The target is the heat shock protein HspQ from Nitrobacteraceae.

Target sequence: MSKTSFAKFGIGQVIRHRVYEFRGVVFDVDPEFADCSGTHDAILVELRSRRDQPFYYLFAENDQNPYIAYVSEQNLMPDPTDEPVSHPQLDHLFARDENGGYRWRNVMIN

Starting binder sequence: SYTLLFKADLANGRIVYIDEDGEVFYIRVDKNGELSFEDPVSEENEREIRSLFERMRERLLARGVDSVLL

All structures and effects here come from computer predictions, and real binding may differ.

The first variant makes K7E and Y17H, in the binder's first and second strands. Lys7 rests against the target's Tyr67, while Tyr17 has no lasting contact. The pair is predicted to weaken binding greatly. The binder shifts: Glu7 hydrogen-bonds to the target's Ser49, Ser72 and Asn75, and binder residues 6 and 8 lose their backbone hydrogen bonds to target Tyr70 and Ile68. The strand seems to slip out of register, which the new bonds apparently cannot offset.

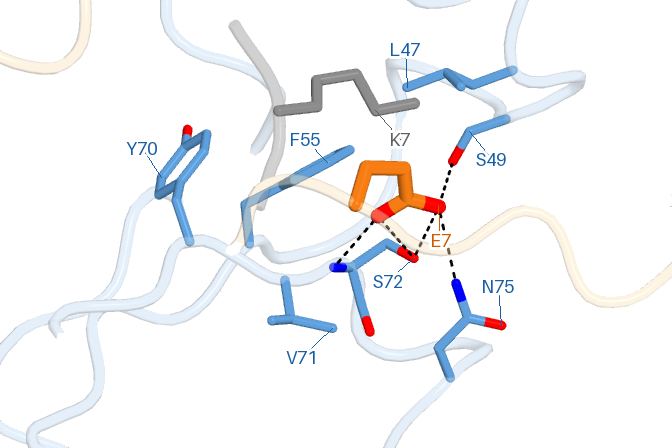
K7E near target Ser49, Tyr70, Ser72 and Asn75, with the designs superposed, the old side chain gray, the new one orange and target residues blue. Only one of the repeated predictions is pictured each time, with dashes for its possible hydrogen bonds; some don't hold up in repeat predictions, and the text doesn't count them.

Again from the starting design, L10E changes a loop residue with no steady contact, and E48L replaces a helix glutamate that touches target Phe33 and forms a salt bridge with target Arg51. This variant is predicted to bind much worse. Leu48 keeps Phe33 but cannot pair with Arg51, Glu10 finds no partner, and the first strand slides along the target. The contacts do not reveal which edit moves it.

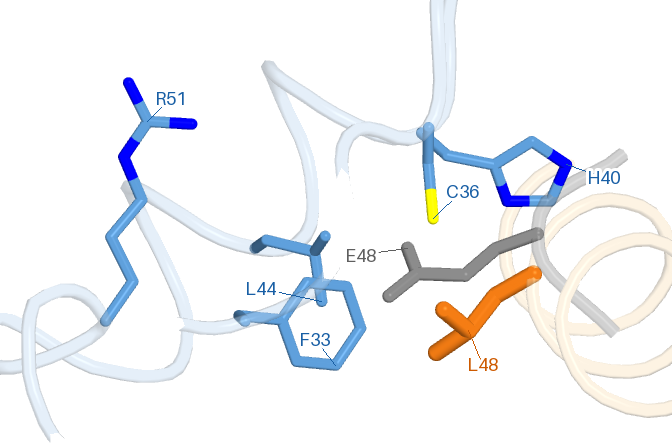
E48L beside target Phe33, Cys36 and Arg51.

Next come Y2L and R63I. Tyr2, near the binder's N-terminus, lies against target Arg50 and Gln74. Arg63, in the helix, touches target Phe27 and Trp104, hydrogen-bonds to the Phe27 backbone and forms a salt bridge with target Asp28. Together the edits are predicted to strengthen binding, and this variant becomes the parent. Leu2 now meets target Tyr20, while Ile63 gives up the polar bonds and nestles among Phe27, Phe59 and Trp104. That aromatic patch plausibly suits a compact hydrophobic group, though either edit could supply the gain.

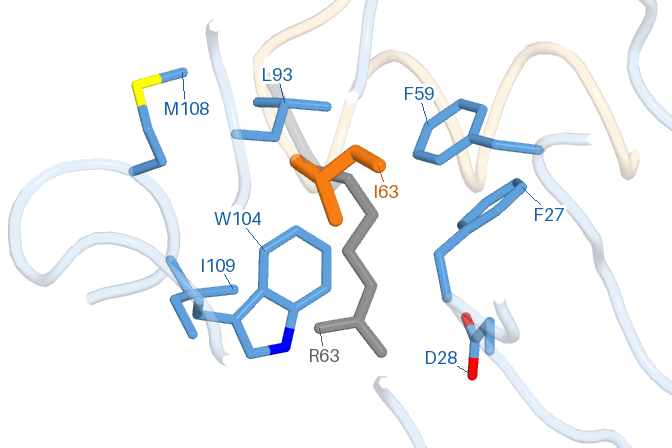
R63I among target Phe27, Asp28, Phe59 and Trp104.

I63W enlarges that same residue, and G64V replaces the neighbouring loop glycine, which has no regular target contact. Binding is predicted to diminish sharply, and no reliable bound arrangement emerges. Tryptophan may be too large for the patch, or valine may resist a backbone turn that glycine allows.

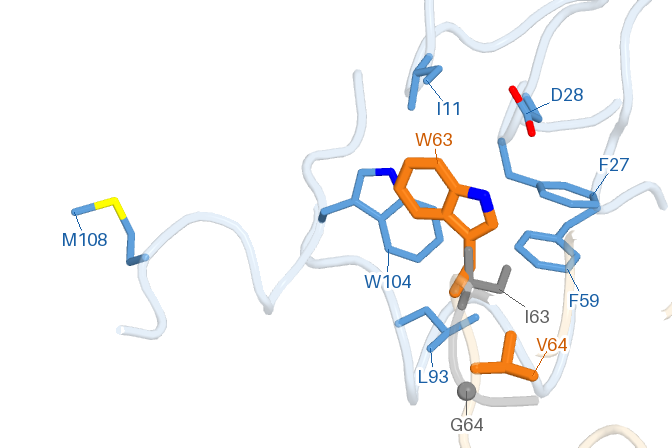
I63W and G64V near target Phe27, Phe59 and Trp104.

L5I and K7N both fall in the first strand, where Leu5 touches target Tyr20, Phe22 and Val71, and Lys7 touches target Tyr67. The result is predicted to bind far worse than the parent. In a shifted pose, Ile5 contacts Phe22 and Tyr67, Asn7 only grazes the target, and the binder's Leu4 leaves target Phe33, Arg51 and Phe55. The shapes of the original side chains may help hold the strand in register.

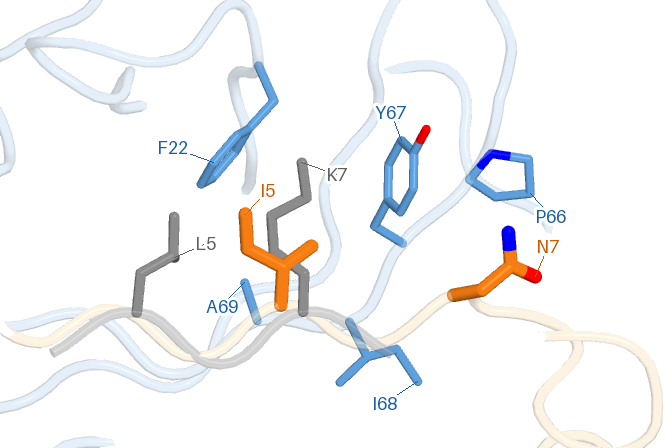
L5I and K7N near target Phe22, Pro66 and Tyr67, with the designs superposed.

In the helix, L60Y and I63M alter neighbours that share target Phe27 and Phe59, with Leu60 also reaching Ile68 and Ile63 reaching Trp104. These edits are predicted to weaken binding severely. The model cannot place the binder with confidence, so any reason is tentative, but tyrosine's ring and hydroxyl may not fit where leucine does.

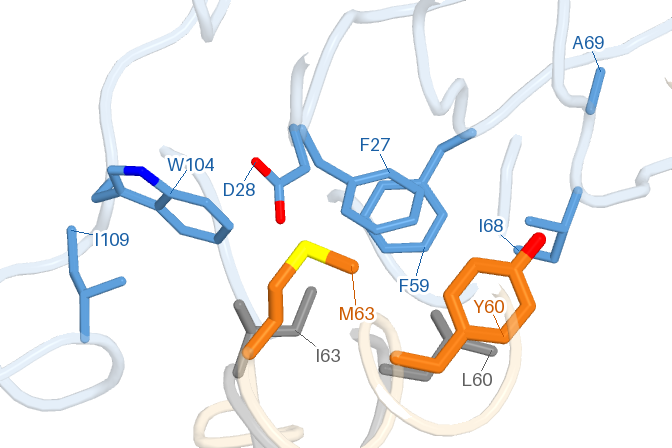
L60Y and I63M near target Phe27, Phe59, Ile68 and Trp104, with the designs superposed.

E20Y and E48D change binder glutamates that both form salt bridges with target Arg51. Glu20, in a loop, also touches target Leu47 and makes a backbone hydrogen bond with Arg50, while Glu48 touches Phe33 and Cys36. The variant is predicted to bind worse. Tyr20 lies against Leu47, Arg50 and Arg51 and keeps the hydrogen bond, but has no charge. The shorter Asp48 keeps its salt bridge but loses its packing. Either loss could matter.

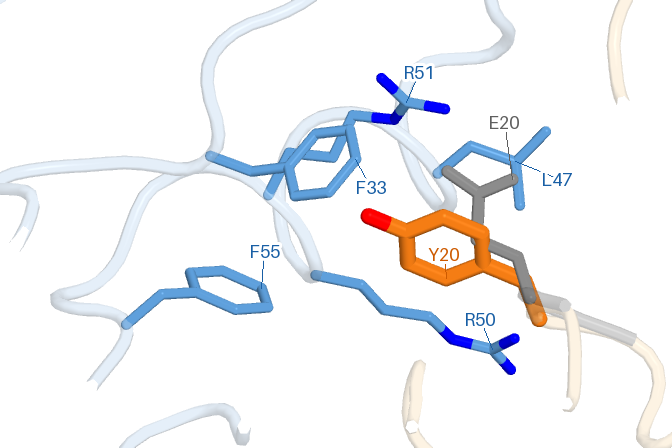
E20Y beside target Leu47, Arg50 and Arg51.

With E44N and V65T, the edits reach a helix residue without a steady partner and a loop valine that touches target Gln89. Predicted binding is essentially unchanged, and the parent stays. Asn44 remains free and Thr65 still meets Gln89. Threonine is close to valine in shape, and this edge of the interface seems to tolerate its hydroxyl.

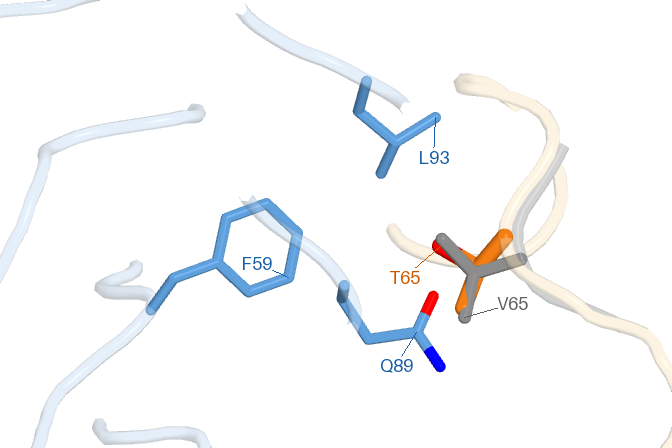
V65T near target Phe59, Gln89 and Leu93.

Another variant combines D9P and R55M. Asp9, in the first strand, only brushes target Pro66 and Tyr67, and Arg55, in the helix, rests on target Ala34. This combination is predicted to diminish binding substantially. Met55 touches target Ala34, Cys36, Tyr57 and Tyr70, but the pose moves, Pro9 has no stable contact and the binder's Leu4 loses its partners. Proline lacks a backbone NH and may distort the strand, though the methionine could also drive the move.

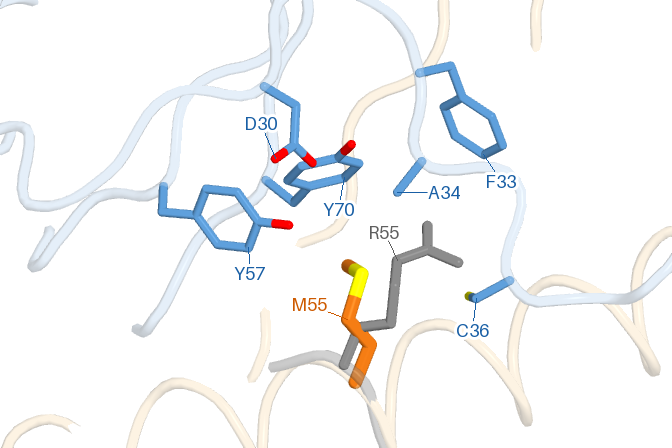
R55M among target Ala34, Cys36, Tyr57 and Tyr70.

L4N and F6Y return to the first strand. Leu4 sits against target Phe33, Arg51 and Phe55, and Phe6 pairs through its backbone with target Tyr70. The edits are predicted to weaken binding. Tyr6 preserves the pairing and also leans on Tyr70, whereas Asn4 retains only Phe55. A polar amide in place of leucine, beside aromatic rings, is the likelier cost.

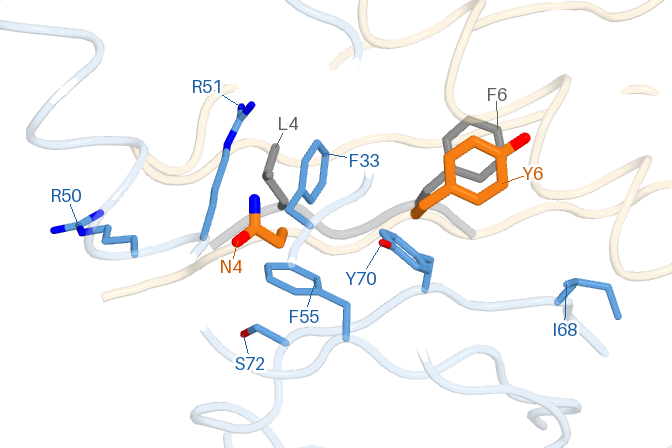
L4N and F6Y near target Phe33, Phe55 and Tyr70.

Further along that strand, A8F replaces the alanine whose backbone bonds to target Ile68, and D9Y replaces the aspartate skimming target Pro66 and Tyr67. The variant is predicted to bind much worse, with no trustworthy pose. Large rings here may crowd the strand pairing or the binder's own fold.

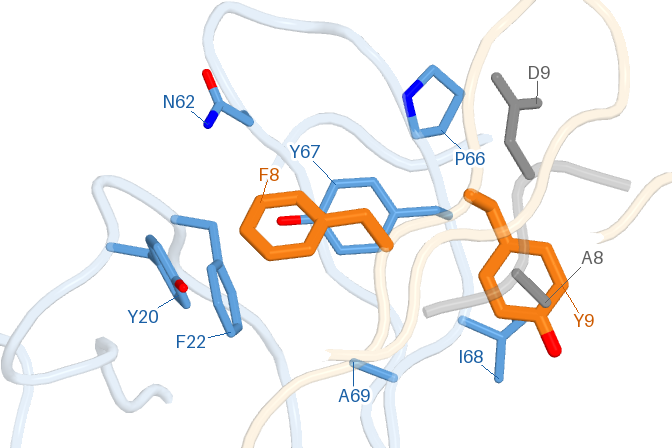
A8F and D9Y near target Pro66, Tyr67 and Ile68, with the designs superposed.

L2W swaps the leucine on target Tyr20 for tryptophan, accompanied by D9P at the lightly touching aspartate. Here too the pair is predicted to diminish binding greatly, and the binder's placement is uncertain. Both variants containing Pro9 fare badly, which casts suspicion on the proline without clearing the tryptophan.

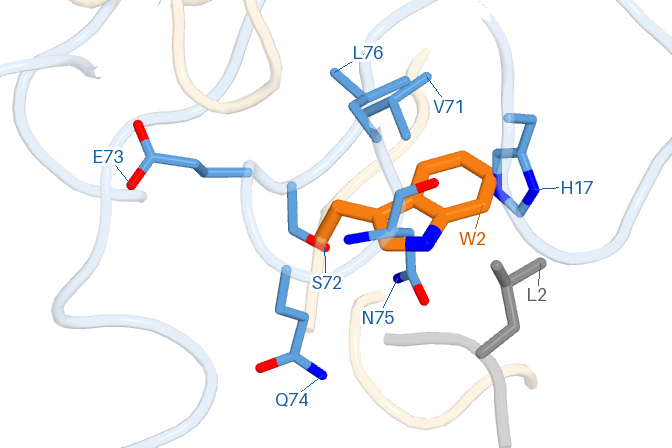
L2W near target His17, Val71 and Gln74, with the designs superposed.

A8K and D9T try different chemistry at the binder positions next to target Ile68, Pro66 and Tyr67. Binding is predicted to weaken drastically, again without a dependable pose. Position 8 may need a small side chain. However, every edit there also comes with the loss of Asp9, which could matter for reasons its faint contacts do not show.

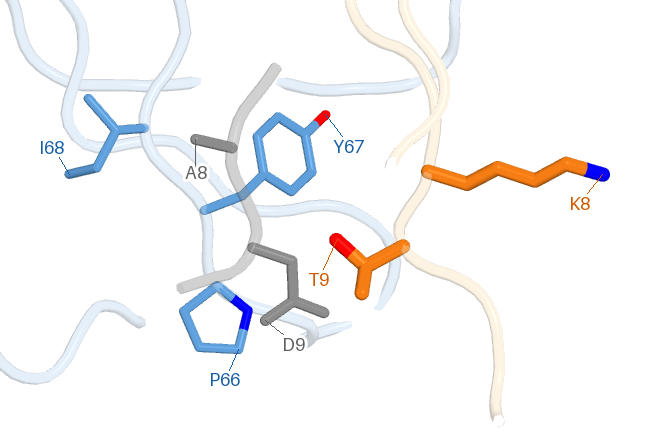
A8K and D9T beside target Pro66, Tyr67 and Ile68, with the designs superposed.

L5F puts a ring in place of the leucine touching target Tyr20, Phe22 and Val71, while I63R restores the original arginine at the Phe27, Phe59 and Trp104 patch. This variant is predicted to bind worse. Phe5 loses Tyr20, and Arg63 regains its bonds to target Phe27 and Asp28 but loses Phe59. That fits a preference for isoleucine at 63, although Phe5 may share the cost.

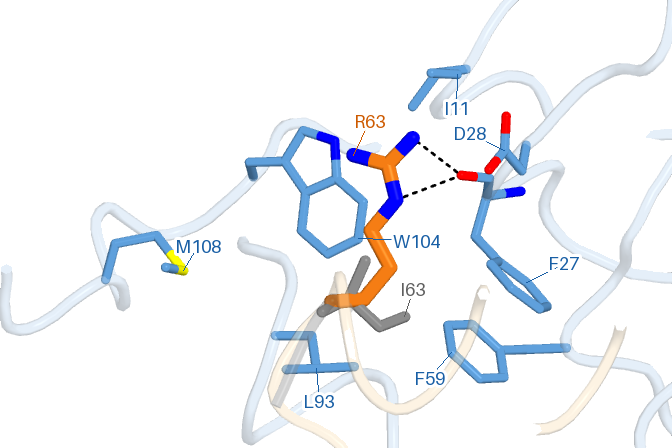
I63R among target Phe27, Asp28, Phe59 and Trp104.

E48T and S51K sit a helical turn apart. In the parent, Glu48 touches target Phe33 and Cys36 and pairs with target Arg51, while Ser51 has no persistent contact. The edits are predicted to boost binding, so both are carried forward in a new parent. Thr48 keeps Phe33 and hydrogen-bonds to target Asp35, which Lys51 also touches. Elsewhere, the binder's Arg55 gains a salt bridge to target Asp30, and Ile63 reaches target Met108. Removing an acid and adding a base probably suits this acidic loop, and the salt bridge from position 48 appears dispensable.

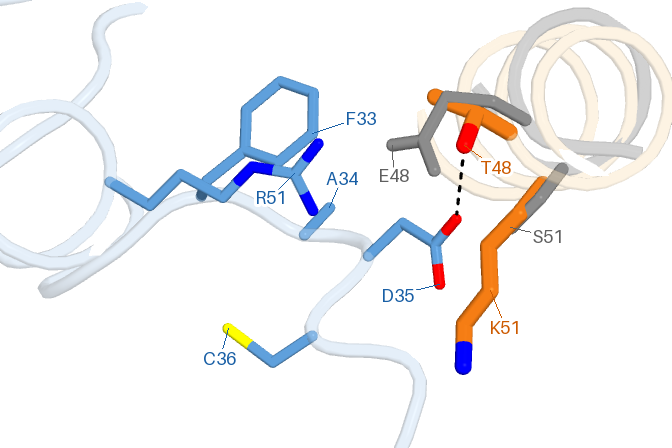
E48T and S51K beside target Phe33, Asp35 and Arg51.

E20H and R59W are made on this new parent. Glu20 bonds to target Arg50 and Arg51, and Arg59, in the helix, lies on target Tyr57 and forms salt bridges with Asp28 and Asp30. The variant is predicted to bind far worse. His20 touches only target Leu47. Trp59 meets target Phe27 and Trp104 and hydrogen-bonds to Asp28, but the salt bridges vanish and the binder's Leu60 loses Phe27 and Phe59. Lost charge pairing and displaced packing are both plausible causes.

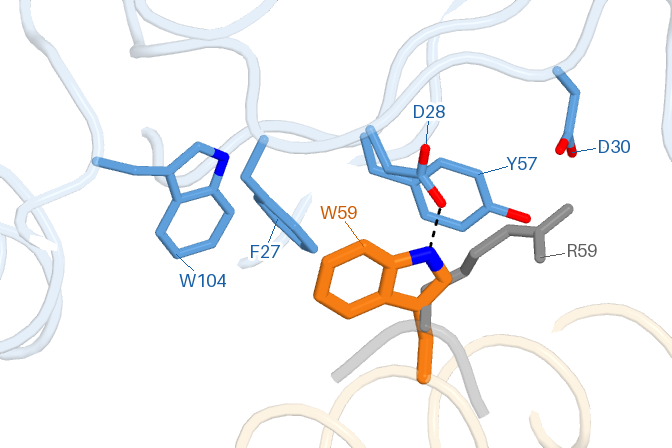
R59W near target Phe27, Asp28, Asp30 and Trp104.

The best design overall carries Y2L, E48T, S51K and R63I. It is predicted to bind much better than the starting design, with a confidently modelled interface.

Final binder sequence: SLTLLFKADLANGRIVYIDEDGEVFYIRVDKNGELSFEDPVSEENERTIRKLFERMRERLLAIGVDSVLL

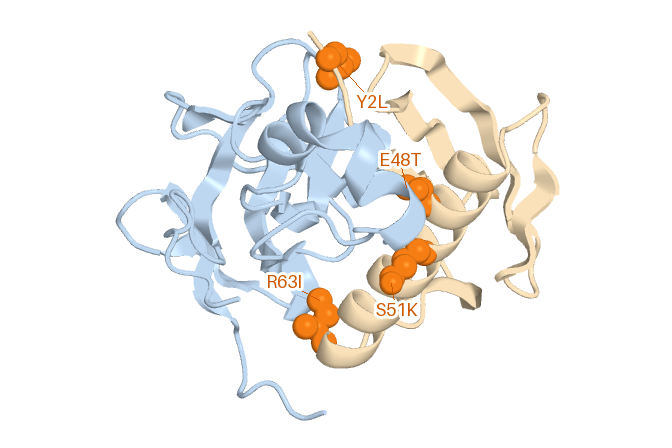
The whole final complex, with the target pale blue, the binder pale orange and side chains that differ from the start as orange spheres.

The predictions favor a binder whose first strand pairs through residues 6 and 8 with target Tyr70 and Ile68. Around that pairing, they favor leucines at binder positions 2 and 5 against target Tyr20, Leu4 against Phe33 and Phe55, and keeping Lys7, Ala8 and Asp9. On the helix, medium-sized hydrophobic residues, Leu60 and Ile63, suit the target's aromatic patch of Phe27, Phe59 and Trp104.

Polar positions do best when they complement the target: binder Arg55 and Arg59 by target Asp28 and Asp30, Thr48 and Lys51 by Asp35, and Glu20 by target Arg51. Positions 44 and 65 tolerate the mild edits tried. The predictions disfavor proline or added bulk at 8 and 9, a polar residue at 4, large rings at 59, 60 or 63, and anything that moves the strand out of register. Because the edits all come in pairs, these single-position preferences remain inferences.